Student: The target is a bacterial plasmid maintenance system killer protein: MIRSFADRDTERLWRRERVASIDPKVQKAAIWKLKMLDAAPTLDTLRVPPGNRLEALNGDREGQFSIRVNDQWRLCFIWNHGGVEDVELVDYH

The starting design is an 85-residue minibinder: SERALRSRNKRLQKLLDQALNAIANGDYDTYRKKKSKFGKTVDEAEEVMLDVDSKELDSEYLRIYMAFAGALPSKAKLARKAAAQ

Predicted starting complex, target first:
Amino acid sequence: MIRSFADRDTERLWRRERVASIDPKVQKAAIWKLKMLDAAPTLDTLRVPPGNRLEALNGDREGQFSIRVNDQWRLCFIWNHGGVEDVELVDYH
Amino acid sequence: SERALRSRNKRLQKLLDQALNAIANGDYDTYRKKKSKFGKTVDEAEEVMLDVDSKELDSEYLRIYMAFAGALPSKAKLARKAAAQ
């Protein structure tokens, strides 16, 4: 279950509010992946589908994980005791 | 297209049913194969779903995925079963 967001735009997407700075197809894709994050009973669940490319992050984002939204965007988050925290849609150029 | 997404949803439901049956029978080789095919089919359906404006088909797709996610054996349960075999 999603417990918090790291930025306002990601939270607005979750609330089904339009975010003008984000391509509508990216918005739809991100909302779909957010639904997966909210429903996942375990972190390993997110390895399905394999296109999620579930990855443990390092460096400035150590302690976070990500799943792929498309070739350009990922959702980054903290997995903590069955909950998902600090969810952020990130541009991964 | 809606036809393509409906076809993908039918395949996902069949794979879910087969995976659940495999778990019930303790056939973990079949379960792993169906889980892999389910995941690949979800990846394929995602591309189709983004181009389809159908609340019914989107809701059906989500329901099937969530049923699969909820049916996955825990890592500890799989480890105990593997050790017993």

Where do the two meet?

Tutor: The binder's second and third helices lie against a mostly helical site. The target offers lysines K25, K28, K33 and K35, a nonpolar patch of W32, M36 and A39, and a stretch from P41 to G51 that includes the loop residues V48 and P49. All structures and effects on binding here are computed, not measured.

Student: What does the first step, D43M, do?

Tutor: D43, in binder helix 2, rests against target P49 and P50 and hydrogen bonds to the backbone of target G51. With methionine the design ranks worse, and the complex cannot be modelled reliably. Methionine's side chain is a poor substitute in that hydrogen bond, which may explain the loss.

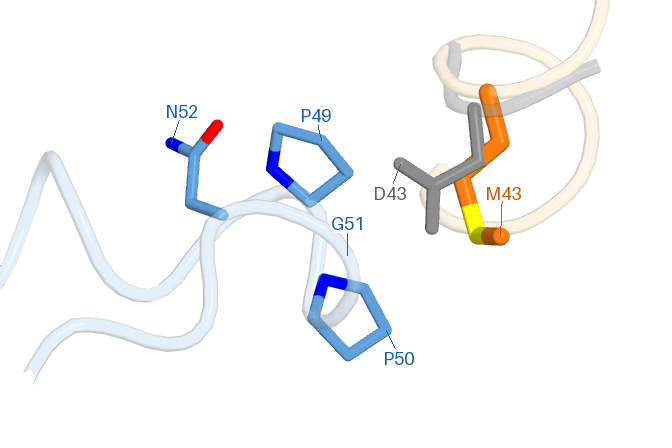
D43M is shown near target P49, P50 and G51, with the old side chain gray, the new one orange and target residues blue. These views use one predicted model apiece and draw its polar contacts as dashes; the text follows the consensus of the predictions, so the two can differ.

Student: What about L62V, in helix 3?

Tutor: L62 touches target W32 and K35. Computed binding goes down sharply, and no dependable placement of the binder emerges. Valine is shorter and branches next to the backbone, so it probably reaches those residues poorly and suits the helix less well.

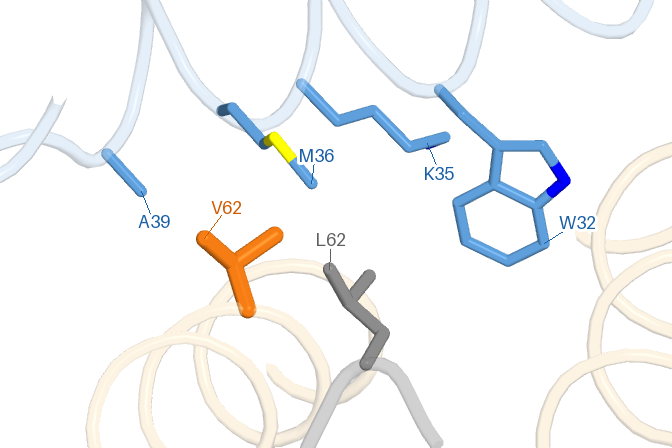
L62V is shown with target W32, K35, M36 and A39.

Student: And D51M?

Tutor: D51, at the end of binder helix 2, forms a salt bridge with target K25. The ranking is about the same, so the replacement is not kept. Methionine finds no lasting contact with the target, which suggests the salt bridge is worth little, as is common for charge pairs exposed to water.

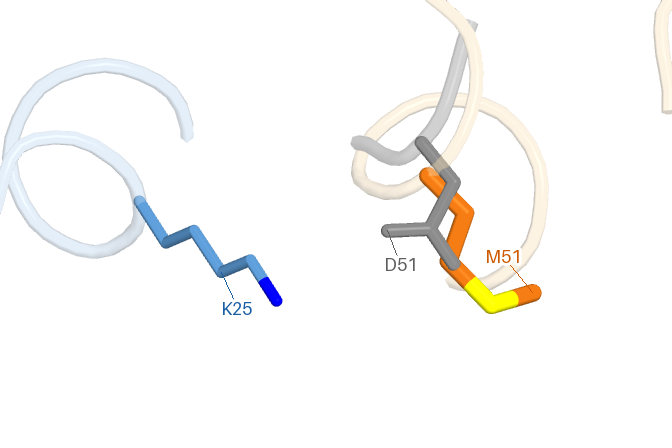
D51M is shown beside target K25.

Student: How does D43N/L72V fare?

Tutor: D43 meets target P49, P50 and G51, while L72, in a binder loop, lies against target T45. The pair is predicted to destabilize the complex. The asparagine only grazes target P49 and G51, and the valine holds no consistent contact. Both positions lose something, so either could be responsible.

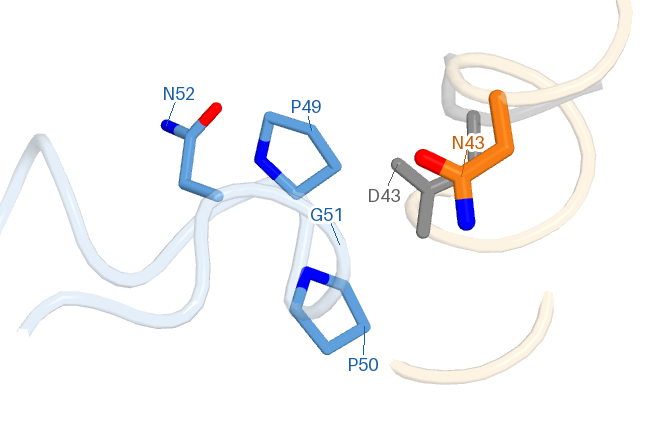
D43N is shown with target P49, P50, G51 and N52.

Student: What happens with R32Y/Y65F?

Tutor: Binder R32, in helix 2, has no regular partner on the target. Y65, in helix 3, sits against target M36 and V48 and hydrogen bonds to the V48 backbone. This step ranks worse. The new tyrosine also lacks a partner, and F65 touches target M36, T45 and P49. Elsewhere, binder L50 gains a backbone hydrogen bond to target K28, and binder A69 meets target P41. Losing the hydroxyl that bonds to target V48 plausibly outweighs these gains, though R32Y may contribute.

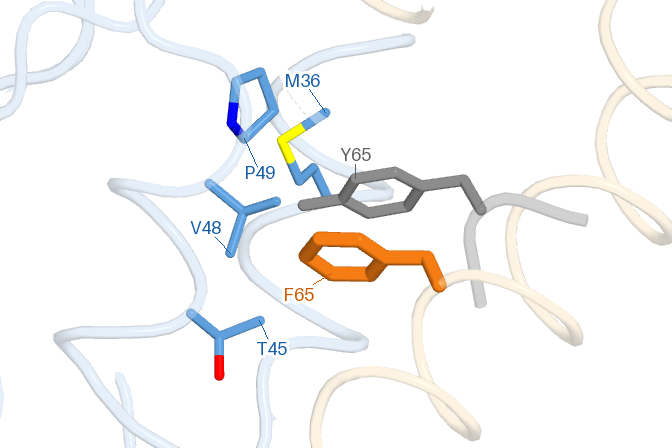
Y65F is shown among target M36, T45, V48 and P49.

Student: What does A69I do?

Tutor: A69, in binder helix 3, only brushes target P41 and T45. Computed binding goes up, and this variant becomes the working design. Isoleucine settles against target T45, so the larger nonpolar side chain probably fills space that alanine leaves open.

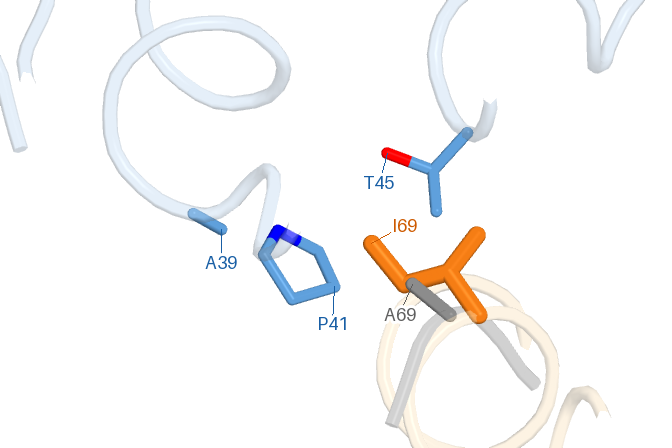
A69I is shown with target A39, P41 and T45.

Student: And S54N/M66F on top of that?

Tutor: S54, in a binder loop, makes no persistent target contact, and M66, in helix 3, touches target A39. The design ranks far worse. The asparagine still has no partner and the phenylalanine still touches target A39, so the contacts do not explain the drop. A rigid ring may fit less well than flexible methionine, but its effect is not isolated.

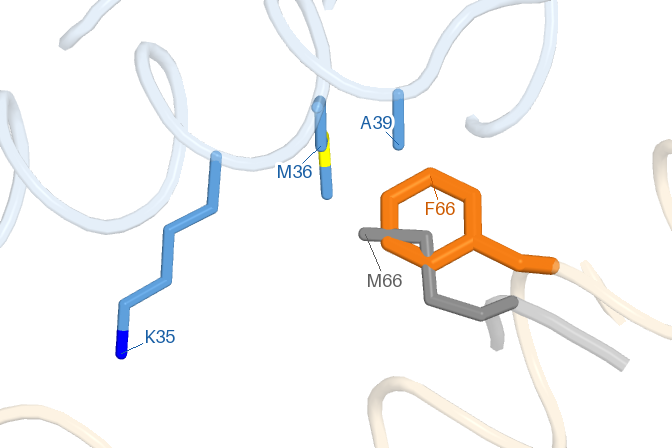
M66F is shown near target K35, M36 and A39.

Student: What about Y61F?

Tutor: Y61, in binder helix 3, leans on target W32. The replacement is predicted to stabilize the complex and joins A69I in the working design. Phenylalanine leans on the same tryptophan, so the contacts show no clear cause. Perhaps the ring does the work, and removing the hydroxyl spares the cost of partly burying a polar group.

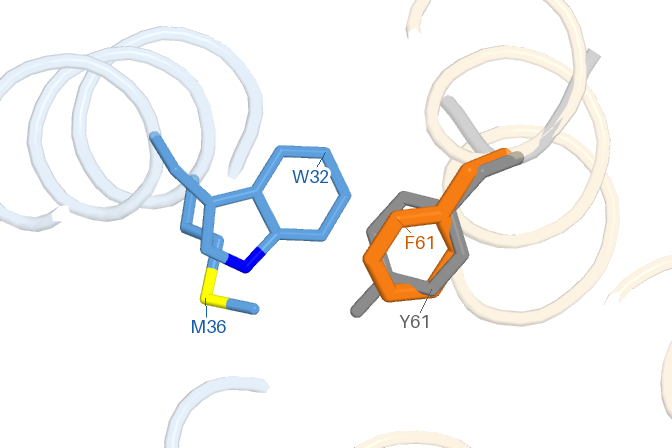
Y61F is shown with target W32 and M36.

Student: How does V42S compare?

Tutor: V42, in binder helix 2, presses against target P49. Computed binding goes down a long way. Serine hardly reaches the proline, and a small polar side chain is likely a poor cover for that nonpolar ring.

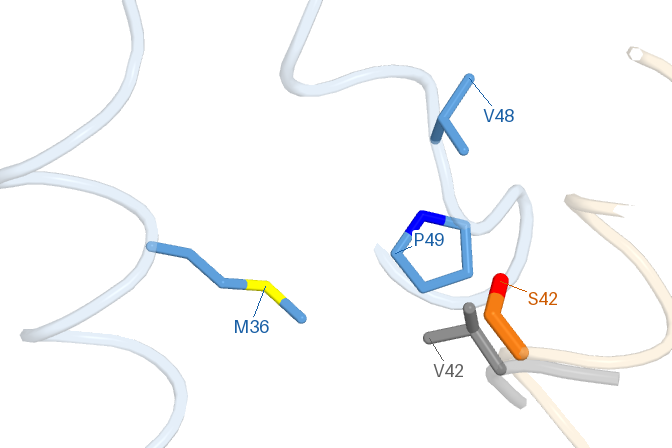
V42S is shown with target M36, V48 and P49.

Student: What comes of S54D?

Tutor: The binder's loop serine has no stable target contact to lose. Computed binding is essentially unchanged, and the working design keeps serine. Aspartate finds no partner either, and although binder K75 now touches target D44, that brings no evident benefit.

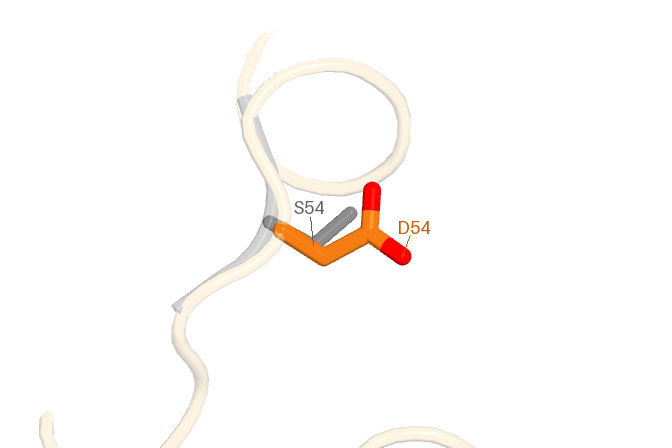
S54D is shown with no target residue close enough to draw.

Student: And D58Y/M66W?

Tutor: In binder helix 3, D58 forms a salt bridge with target K28, and M66 touches target A39. Together the replacements are predicted to destabilize the complex severely. Tyrosine lies against target K28 without the charge pairing, and tryptophan touches target K35 and A39. Meanwhile binder L62 loses target K35, and binder I69 loses a contact it has with target A39. The bulky tryptophan may be displacing its neighbours. That would fit the earlier step with phenylalanine here, although neither ring is tried alone.

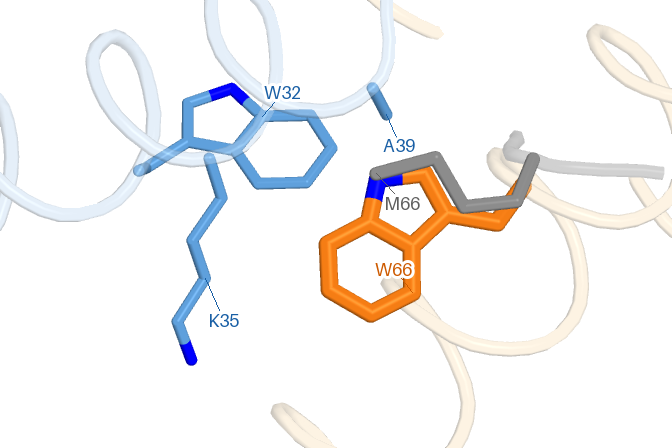
M66W is shown with target W32, K35 and A39.

Student: What does I69R/L72Y do?

Tutor: In the working design, I69 touches target A39 and P41, and L72 touches target T45. This variant ranks far worse. Arginine lies against target V48 instead, the new tyrosine has no settled contact, and binder Y65 loses its packing against target V48. A long charged residue, a large ring or both seem to disturb this end of the interface.

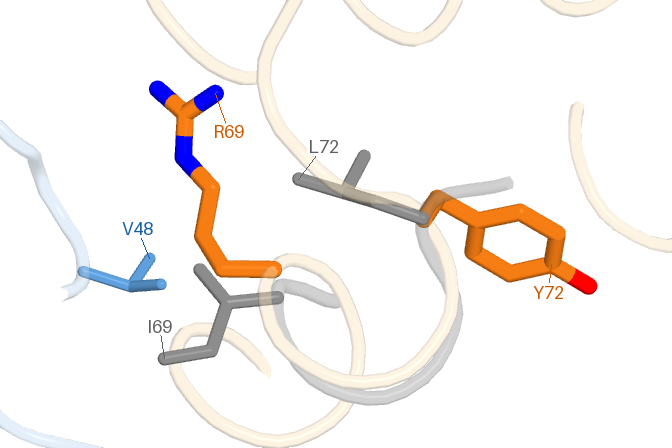
I69R/L72Y is shown near target V48, with the old binder laid onto the new pose.

Student: What about V42Y?

Tutor: Binder V42 covers target P49, and with tyrosine there computed binding goes down. The ring reaches both M36 and P49 on the target, but binder E46 loses a hydrogen bond to target W32. Extra bulk apparently buys one contact at the expense of another. Taken with the serine result, this suggests the position suits a compact nonpolar side chain.

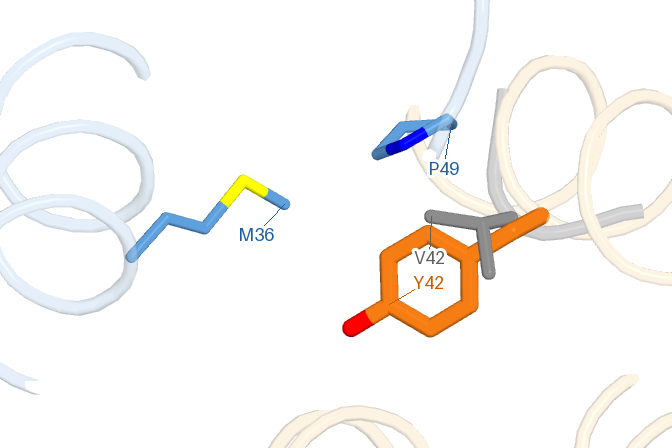
V42Y is shown beside target M36 and P49.

Student: How does L62E/L72M fare?

Tutor: Binder L62 lies against target W32 and K35, and binder L72 against target T45. The pair ranks better, and both replacements enter the working design. Glutamate keeps both of leucine's contacts and adds a salt bridge with target K35. Methionine touches target V48 as well as T45, and binder M66 gains contacts with target W32 and K35. Unlike valine, glutamate probably has the reach to preserve the packing while pairing with the lysine. Still, the credit cannot be divided between the two replacements.

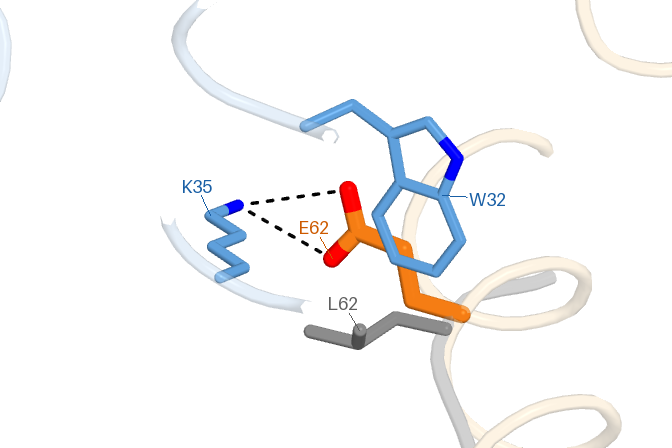
L62E is shown with target W32 and K35.

Student: And D58T/I69V?

Tutor: Binder D58 pairs with target K28, and binder I69 now touches target A39, P41 and T45. The ranking hardly moves, so neither replacement is kept. Threonine has no lasting target contact, valine retains target P41 and T45, and binder L50 gains a backbone hydrogen bond to target K28. The salt bridge may be dispensable and valine large enough, though gains and losses could be cancelling.

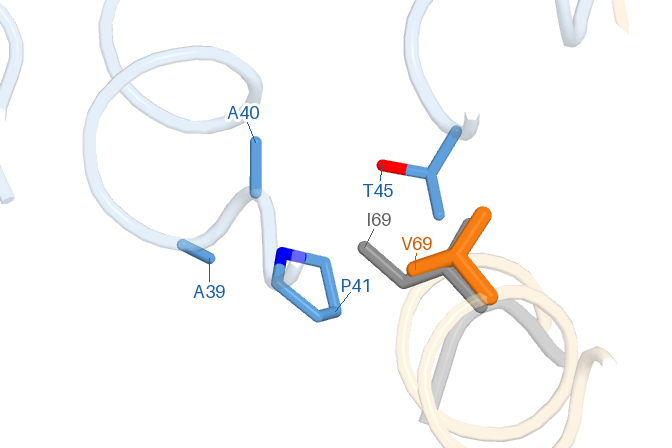
I69V is shown with target A39, A40, P41 and T45.

Student: What happens with K35E on the binder?

Tutor: The binder's K35, in helix 2, rests on target V48. Computed binding stays about level, and lysine remains in the working design. Glutamate still touches target V48 and adds a salt bridge with target R47. The cost of drawing those charges out of water may offset their attraction.

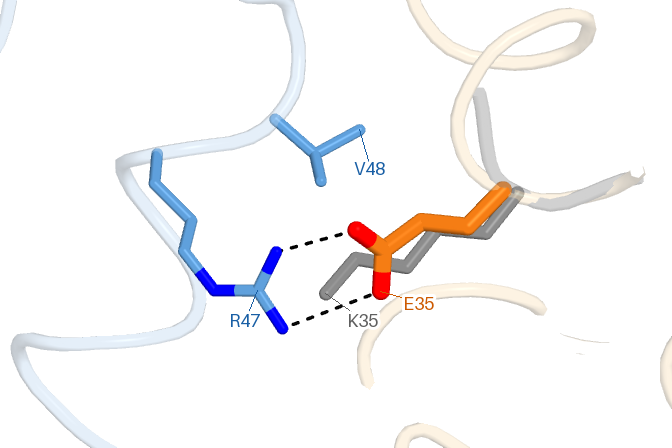
Binder K35E is shown with target R47 and V48.

Student: Which design ranks best overall?

Tutor: The one carrying Y61F/L62E/A69I/L72M. It ranks far better than the start, and its interface is predicted with confidence.

Its sequence is: SERALRSRNKRLQKLLDQALNAIANGDYDTYRKKKSKFGKTVDEAEEVMLDVDSKELDSEFERIYMAFIGAMPSKAKLARKAAAQ

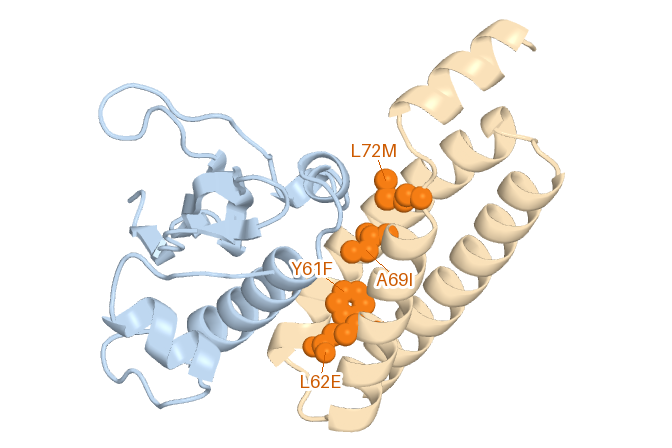
The whole final complex is shown with the target pale blue, the binder pale orange and side chains that differ from the start as orange spheres.

Student: So what does this target want from a binder?

Tutor: The predictions favor closely fitted nonpolar packing around target W32, M36 and A39, with a few well-placed polar groups. On binder helix 3, that means phenylalanine at 61 and a medium-sized nonpolar residue such as isoleucine at 69. Judging from paired replacements, they also favor glutamate at 62 to reach target K35, tyrosine at 65 to bond with the backbone of target V48, and flexible methionines at 66 and in the loop at 72.

On helix 2, they favor a compact valine at 42 against target P49 and aspartate at 43 for the backbone of target G51. Binder E46, M49, L50 and V52 also engage the target helix around K28 to K33, but they are never varied, so their preferences are unknown.

The things to avoid are a small polar residue or a bulky ring at binder position 42, loss of the aspartate at 43, and a short branched residue at 62. Rings at 66 or 72 and arginine at 69 are suspect too, since each appears in a pair that ranks far worse. Salt bridges made or broken at binder positions 35, 51 and 58 can leave computed binding much the same, so the predictions favor attending to side-chain fit before adding charge pairs.